Student: The target is a core-binding (CB) domain-containing protein from Acidulodesulfobacterium, possibly just one domain of it: MGKLLDFYKQHRRLFLAQKHQNTSKTQKFRDKAAIKFFSFCESQNLLHTDGIRKKEVVKDFFDTKEMSNKSDETRRKYFLVIREIYRRFFKINIGIEVLK

The starting antibody Fv, numbered sequentially along each chain, is: VH: DVQLQQSGAELVRPGASVKLSCKASGYDINKASVHWVKQTPVHGLEWIGAILTRYSYPAYSQKFKGKATKTADKSSSTAYMELRSLTSEDSAVYYCTIQFTNERYLAYWGQGTLVTVSS VL: DIVMTQSPKSMSMSVGERVTLSCKASENIYNSLSWYQQKPEQSPKLLIYGASTRNTGVPDRFTGSGSATDFTLTLSSVQAEDLADYYCGQIYSYTLTFGAGTKLELK

This is the structural model for those sequences.
């Protein structure tokens, strides 16, 4: 486990405790999606939040074999979580074009 | 077969700049980051920084910000590090080493480049 | 930056003795620690990564252990070719750091 994934885990509670009440299933999906994205970043040797500010990282995540095999609806669910990560932690808005 | 070949020794005067090279073969440079490490008898091994070639993203130790600049040329599979405003404290052996994606260790090291700064 | 503290700074050993080298991290680095061996006029050589995994070709007498902040490199029976400088290094953070090293000498 690297420092980037540890950064997410230190902020996990606040990320999952959004303004609106979420179901247990929704919170589990959001957590899973965030962990999967940060784990992907660490696998690419991106251990600092400055490094993942580049939108190319998000596109590469969705171009993985695993993500490419998911339905358009599932890919959109992951996108919404990742968009919130960027908005919440980095103050960056990413557009849906990262899905293609 | 992963191989890292570093440029030859440098003898330079204070205030000058030097550009070191690290040519890689036997792997896809987009699937690795290139790290630079300084070695002196006094301080041992000191990490200078890395460049993540896929995203052209450099990282630096706070100590070496402003001293070192790292670049990479994907077409020649060569990473570069420029040291500027050299002083005698920059005299050292400089290593390049690589970290592949999905691996969290530095298994392959260049042979080192000796930089001597003398007046 | 994460400070890596190695001890001892040096030790003199007889062939066949058991050696234990210490490396302590200033914060939790989980198992993201490597051990390196460096002989005179040579580049560092990776011995152990992930705190306890031997790199290819490393003899079984080298054993890495520990986690979180306290790590140990043990040589079960020192050989003459093991006389070198030994460094620990963390790869948990985006800024890598190394210990100051331990010099292992023949008595």
């Amino acid at each position: 486990m690297g420092k980037l994934l540890d950064f997410y885990k230190q902020h996990r509670r606040l990320f999952l405790a959004q303004k609106h009440q979420n179901t247990s299933k929704t919170q589990k999906f959001r957590d899973k999606a965030a962990i999967k994205f940060f784990s992907f970043c660490e696998s690419q040797n991106l251990l600092h939040t400055d490094g993942i500010r580049k939108k190319e990282v998000v596109k590469d995540f969705f171009d993985t074999k695993e993500m490419s095999n998911k339905s358009d609806e599932t890919r959109r669910k992951y996108f919404l979580v990742i968009r919130e990560i960027y908005r919440r932690f980095f103050k960056i808005n990413i557009g849906i074009e990262v899905l293609k | 077969d992963v191989q890292l070949q570093q440029s030859g020794a440098e003898l330079v005067r204070p205030g000058a700049s030097v550009k070191l090279s690290c040519k890689a073969s036997g792997y896809d440079i987009n699937k690795a980051s290139v790290h630079w490490v300084k070695q002196t008898p006094v301080h041992g091994l000191e990490w200078i920084g890395a460049i993540l070639t896929r995203y052209s993203y450099p990282a630096y130790s706070q100590k070496f910000k402003g001293k070192a600049t790292k670049t990479a040329d994907k077409s020649s599979s060569t990473a570069y590090m420029e040291l500027r405003s050299l002083t005698s404290e920059d005299s050292a052996v400089y290593y390049c080493t690589i970290q592949f994606t999905n691996e969290r260790y530095l298994a392959y090291w260049g042979q080192g480049t000796l930089v001597t700064v003398s007046s | 930056d994460i400070v890596m503290t190695q001890s001892p700074k040096s030790m003199s050993m007889s062939v066949g003795e058991r050696v234990t080298l210490s490396c302590k991290a200033s914060e939790n680095i989980y198992n993201s620690l490597s051990w390196y061996q460096q002989k005179p006029e040579q580049s560092p050589k990776l011995l152990i990564y992930g705190a306890s995994t031997r790199n290819t070709g490393v003899p079984d007498r080298f054993t890495g252990s520990g986690s979180a902040t306290d790590f140990t490199l043990t040589l079960s029976s020192v050989q003459a070719e093991d006389l070198a400088d030994y460094y620990c290094g963390q790869i948990y953070s985006y800024t890598l750091t190394f210990g100051a090293g331990t010099k292992l000498e023949l008595k």

How does it sit?

Tutor: Heavy-chain CDR-H1 and CDR-H3 meet the target's Ser43 to Leu47, while CDR-H2 runs from Asn45 across to the helix carrying Asp60. Light-chain tyrosines cover the target's N-terminus, Leu47 and His48. All structures and binding outcomes here are computed, not measured.

Student: What happens with heavy-chain Tyr57 to Arg?

Tutor: The modelled interaction gets weaker. This CDR-H2 tyrosine lies against the target's Asp50 and Gly51. Arginine might seem a natural partner for aspartate, but it yields no reliable pose, so its contacts are unknown. The flat ring may matter more than charge.

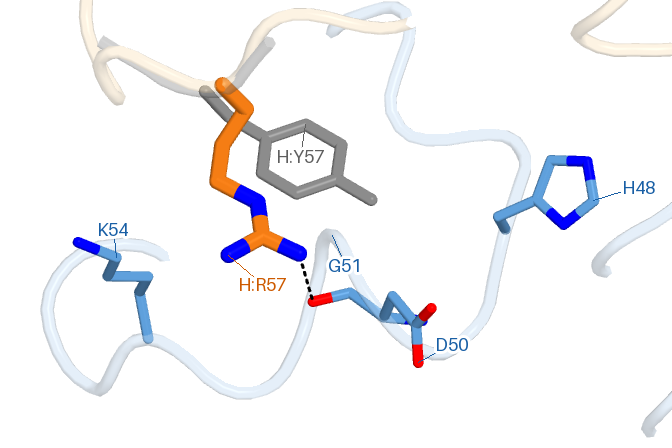
Heavy-chain Tyr57 to Arg near target Asp50 and Gly51, with the old side chain gray, the new one orange and target residues blue. Each close-up shows one of several predicted models, with close polar atoms joined by dashes; some don't hold up in repeat predictions, and the text doesn't count them.

Student: And heavy-chain Ser33 to His?

Tutor: That is expected to reduce affinity sharply. The CDR-H1 serine hydrogen-bonds to the target's Asn45. With histidine the complex cannot be placed confidently, perhaps because the ring needs too much room.

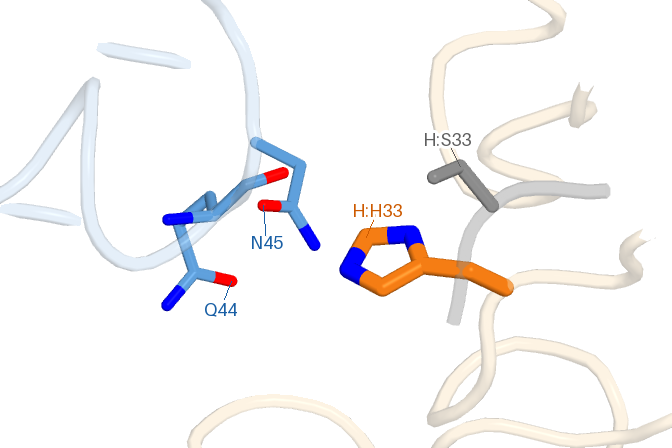
Heavy-chain Ser33 to His beside target Gln44 and Asn45.

Student: What about heavy-chain Leu52 to Ile?

Tutor: The modelled interaction gets stronger, making this the current lead. Both side chains rest on the target's Asn45 and Leu46, but heavy-chain Tyr55 now also touches Gln44. Branching nearer the backbone may settle CDR-H2 more snugly.

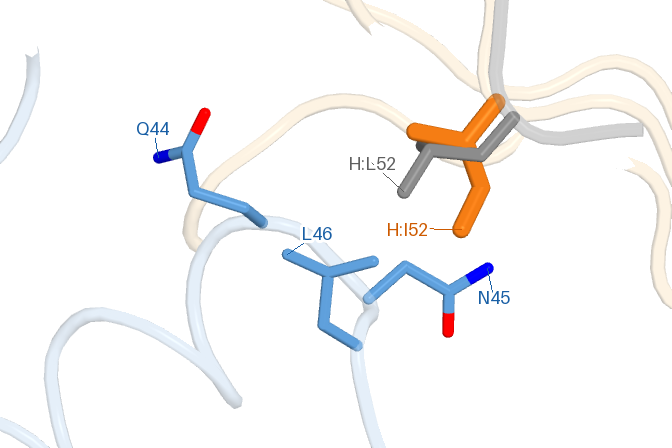
Heavy-chain Leu52 to Ile with target Gln44, Asn45 and Leu46.

Student: How does light-chain Tyr30 to Lys fare?

Tutor: Predicted affinity falls. The CDR-L1 tyrosine covers the target's Met1 and hydrogen-bonds to Asp6. Lysine makes a salt bridge with Asp6, and light-chain Glu27 gains one with Lys3, but light-chain residues 30, 32 and 92 all lose contacts with Met1. Charge pairs apparently cannot make up for that.

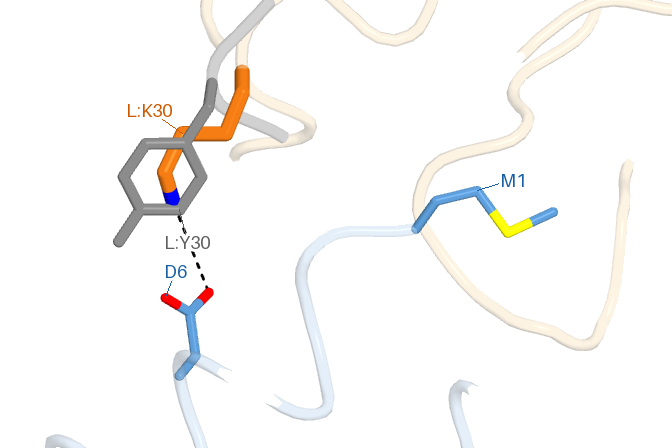
Light-chain Tyr30 to Lys near target Met1 and Asp6.

Student: And light-chain Tyr30 to Gly?

Tutor: This also weakens the modelled interaction. Glycine keeps neither contact, and the hydrogen bonds from light-chain Ser32 to target Met1 and light-chain Tyr92 to target Lys3 disappear. The ring may help position its neighbours.

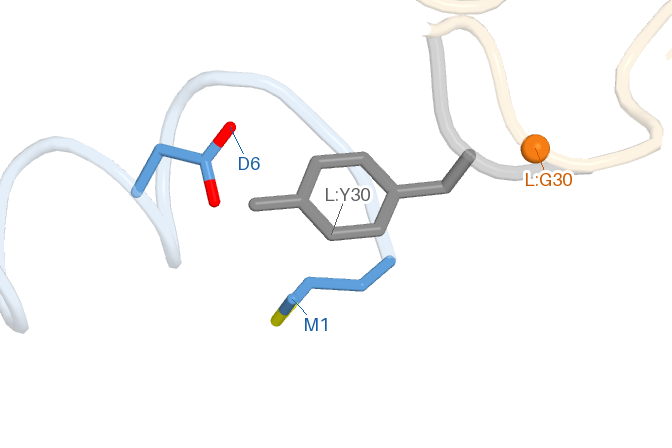
Light-chain Tyr30 to Gly near target Met1 and Asp6.

Student: What does light-chain Ser32 to Leu do?

Tutor: Predicted affinity is about the same, so the current lead stays. Serine's hydrogen bond to the target's Met1 backbone gives way to a glancing contact with Met1 and Gly2, and light-chain Tyr92 slips off Met1. That bond seems dispensable.

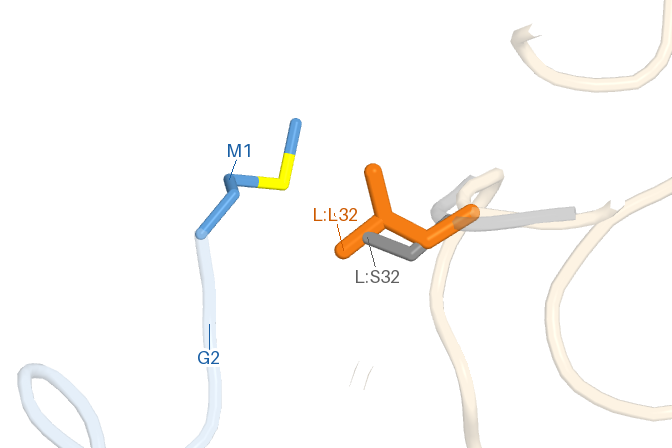
Light-chain Ser32 to Leu beside target Met1 and Gly2.

Student: Light-chain Ser93 to Asn?

Tutor: The modelled interaction gets weaker. This CDR-L3 serine only grazes the target's Lys3 and Leu47. Asparagine grazes just Leu47, and light-chain Ser32 loses its bond to Met1. Such small differences don't clearly explain the result.

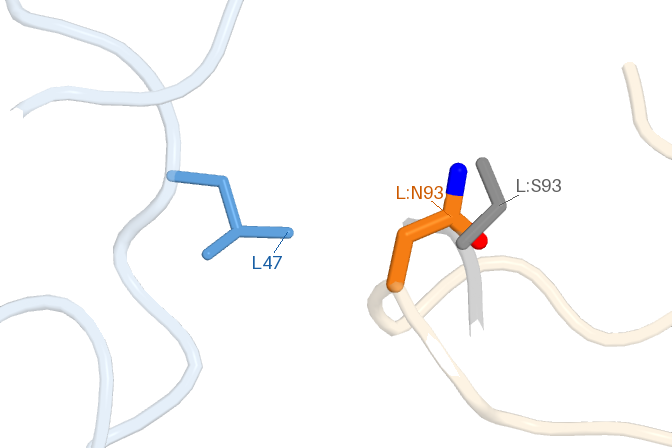
Light-chain Ser93 to Asn near target Leu47, with the old binder laid onto the new pose.

Student: What about heavy-chain Arg104 to Ala?

Tutor: It is expected to reduce affinity. The CDR-H3 arginine leans on the target's Leu47, while alanine makes no lasting contact. Hydrogen bonds to target Lys54 and Met1 also vanish elsewhere. The long side chain probably helps brace the interface.

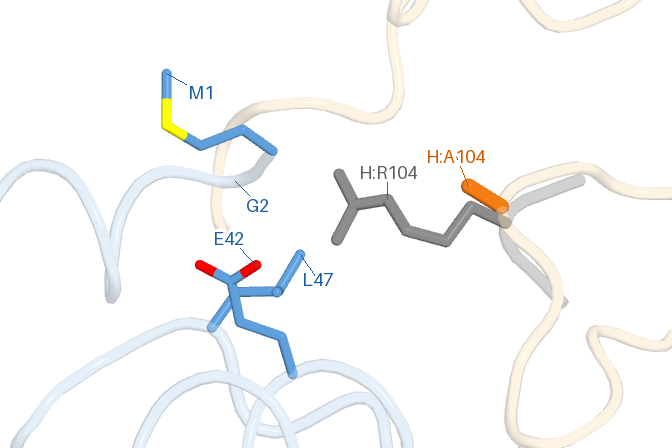
Heavy-chain Arg104 to Ala with target Met1, Gly2, Glu42 and Leu47.

Student: And light-chain Tyr92 to Asn?

Tutor: The modelled interaction gets much weaker. This CDR-L3 tyrosine spans the target's Met1, Gly2 and Lys3, bonds backbone to backbone with Lys3, and hydrogen-bonds to Asp6. Asparagine gives no dependable pose. It can form hydrogen bonds but presumably lacks the reach and surface.

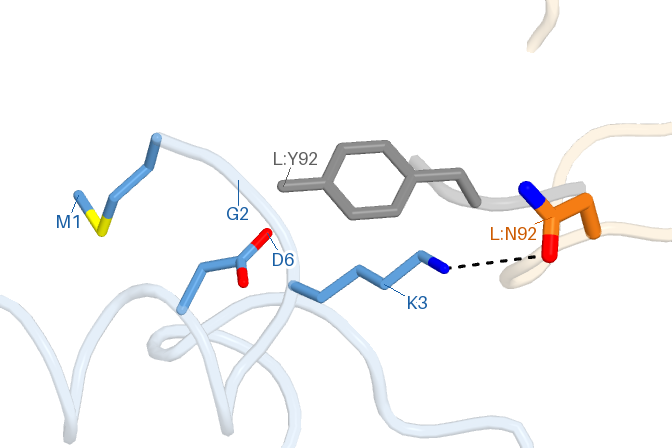
Light-chain Tyr92 to Asn with target Met1, Gly2, Lys3 and Asp6.

Student: How does heavy-chain Arg54 to Phe turn out?

Tutor: Predicted affinity drops steeply. The CDR-H2 arginine forms a salt bridge with the target's Asp60, which phenylalanine cannot do, and the candidate's pose is uncertain. This acidic patch seems to favor a positive partner.

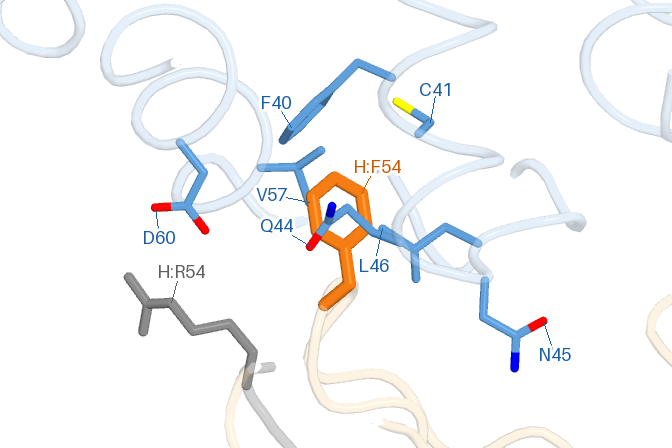
Heavy-chain Arg54 to Phe near target Phe40, Val57 and Asp60, with the variant laid onto the earlier design's pose.

Student: What about light-chain Ser93 to Leu?

Tutor: The modelled interaction weakens. Leucine brushes the target's Gly2 and Leu47, where serine brushes Lys3 and Leu47. Heavy-chain Tyr57 and light-chain Tyr94 gain contacts, but heavy-chain Ser33 and Gln99 lose hydrogen bonds to target Asn45. As with asparagine, extra bulk may disturb the fit.

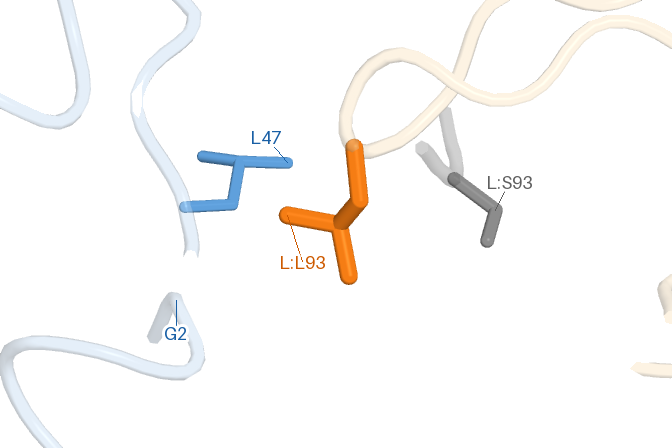
Light-chain Ser93 to Leu near target Gly2 and Leu47, with the old binder laid onto the new pose.

Student: And heavy-chain Thr101 to Phe?

Tutor: This is expected to enhance affinity, and joins Ile52 in the current lead. In CDR-H3, threonine contacts only the target's Gln44, whereas phenylalanine covers Asn45 too. Heavy-chain Tyr55 trades a hydrogen bond with target Lys54 for one with Gln44. A broad ring can lie well against flat amide groups, which may explain the gain.

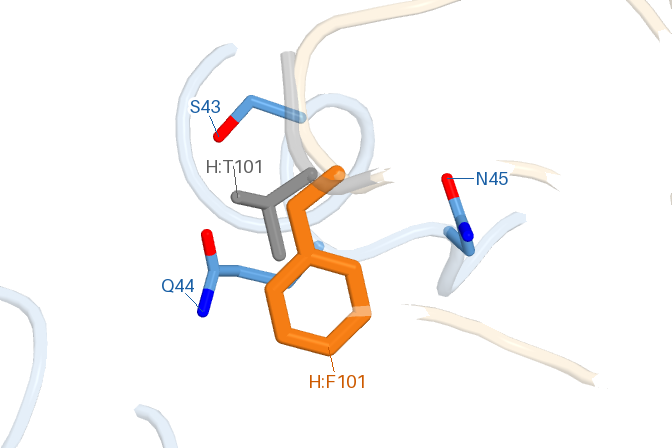
Heavy-chain Thr101 to Phe with target Ser43, Gln44 and Asn45.

Student: Then heavy-chain Phe101 to Leu?

Tutor: The modelled interaction gets far weaker. Leucine keeps the target's Gln44 but loses Asn45, and light-chain Ser32 lets go of Met1. Ring shape seems to count, beyond being hydrophobic, though the contacts don't explain so large a drop.

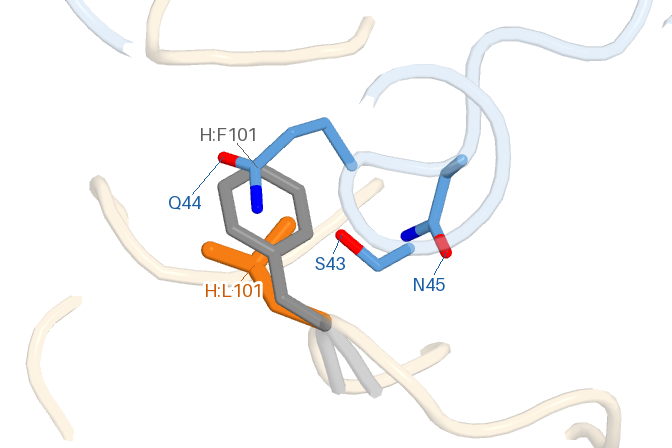
Heavy-chain Phe101 to Leu with target Ser43, Gln44 and Asn45.

Student: What does light-chain Tyr30 to Lys do with Phe101 present?

Tutor: It is again expected to reduce affinity. The same salt bridges to target Asp6 and Lys3 form, but tyrosine's packing against Met1 and Asp6 is gone. This time the neighbours keep their contacts, pointing to the ring's own contribution.

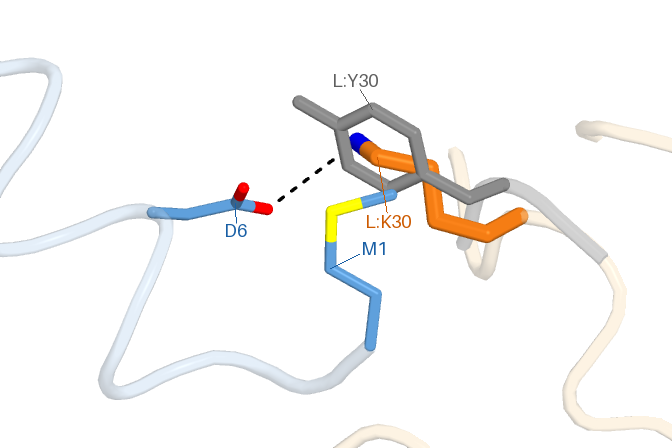
Light-chain Tyr30 to Lys beside target Met1 and Asp6.

Student: And light-chain Ser32 to Leu on this lead?

Tutor: The modelled interaction is essentially unchanged, so serine stays. Leucine again swaps the bond to target Met1 for a light touch on Met1 and Gly2. Heavy-chain Arg54 gains a salt bridge with target Glu56, without net benefit.

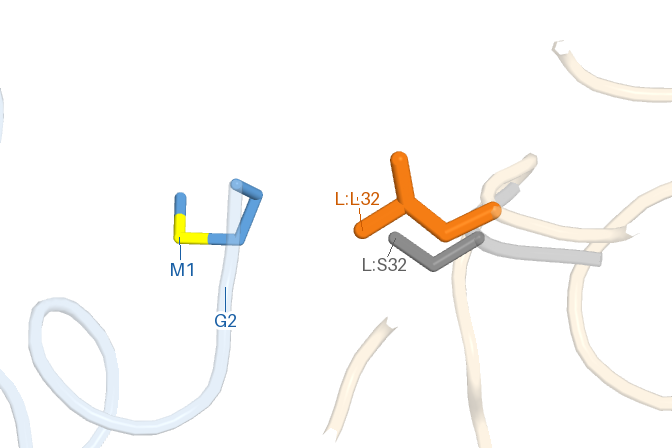
Light-chain Ser32 to Leu near target Met1 and Gly2.

Student: What about light-chain Tyr30 to Leu?

Tutor: Predicted affinity goes down. Leucine still lies against the target's Met1 but loses Asp6, as does the packing of light-chain Tyr92, although light-chain Glu27 pairs with Lys3. Lysine serves only Asp6 and leucine only Met1, so tyrosine's advantage is probably serving both.

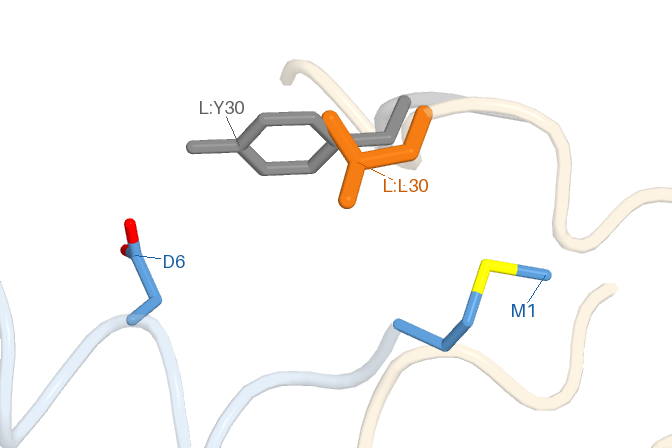
Light-chain Tyr30 to Leu with target Met1 and Asp6.

Student: And light-chain Tyr92 to Trp?

Tutor: A large loss of affinity is predicted. Tryptophan still touches the target's Lys3 and Asp6, but loses Met1, Gly2 and both hydrogen bonds. Light-chain Tyr30 also loses Met1 and Asp6. Given the asparagine result, this site seems to need tyrosine's particular size and hydroxyl.

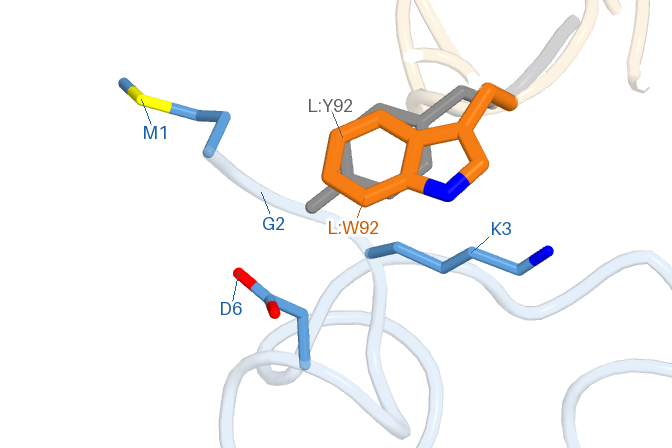
Light-chain Tyr92 to Trp with target Met1, Gly2, Lys3 and Asp6.

Student: What happens with light-chain Thr95 to Pro?

Tutor: The modelled interaction gets stronger, and the change is kept. Neither residue steadily touches the target. Elsewhere, light-chain Ser93 settles against target Lys3, and heavy-chain Tyr57 gains Leu46 and a hydrogen bond to Asp50, while heavy-chain Arg104 leaves Leu47. Proline restricts the backbone, so it may help by shaping CDR-L3.

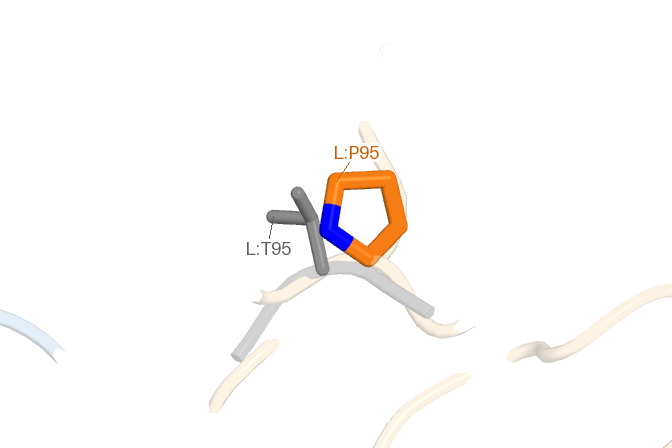
Light-chain Thr95 to Pro, with no target residue close enough to be drawn.

Student: Which design is best overall?

Tutor: The one combining heavy-chain Leu52 to Ile, heavy-chain Thr101 to Phe and light-chain Thr95 to Pro. Its interface is confidently modelled, and its predicted interaction is far stronger than at the start. Its sequence is: VH: DVQLQQSGAELVRPGASVKLSCKASGYDINKASVHWVKQTPVHGLEWIGAIITRYSYPAYSQKFKGKATKTADKSSSTAYMELRSLTSEDSAVYYCTIQFFNERYLAYWGQGTLVTVSS VL: DIVMTQSPKSMSMSVGERVTLSCKASENIYNSLSWYQQKPEQSPKLLIYGASTRNTGVPDRFTGSGSATDFTLTLSSVQAEDLADYYCGQIYSYPLTFGAGTKLELK

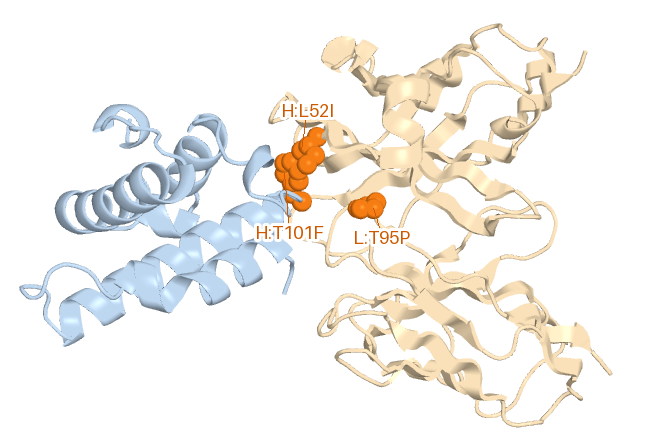
The final complex, with the target pale blue, the binder pale orange and side chains that differ from the start as orange spheres.

Student: So what does this target want from a binder?

Tutor: Around the target's Gln44 to Leu46, the predictions favor heavy-chain Phe101's ring, branched Ile52 and small, polar Ser33. They favor positive heavy-chain Arg54 facing Glu56 and Asp60, aromatic Tyr57 over Asp50 and Gly51, and long Arg104, which ends up paired with Glu42. Heavy-chain Tyr55 and Gln99 and light-chain Tyr94 also line the interface, but no candidate changes them.

At the target's Met1 to Asp6, the predictions favor light-chain Tyr30 and Tyr92, which combine ring packing with hydrogen bonding, supported by small Ser93 and rigid Pro95. Light-chain position 32 accepts serine or leucine. They argue against trading interface rings for charged or aliphatic side chains, removing either heavy-chain arginine, or adding bulk at heavy-chain 33 or light-chain 92 and 93.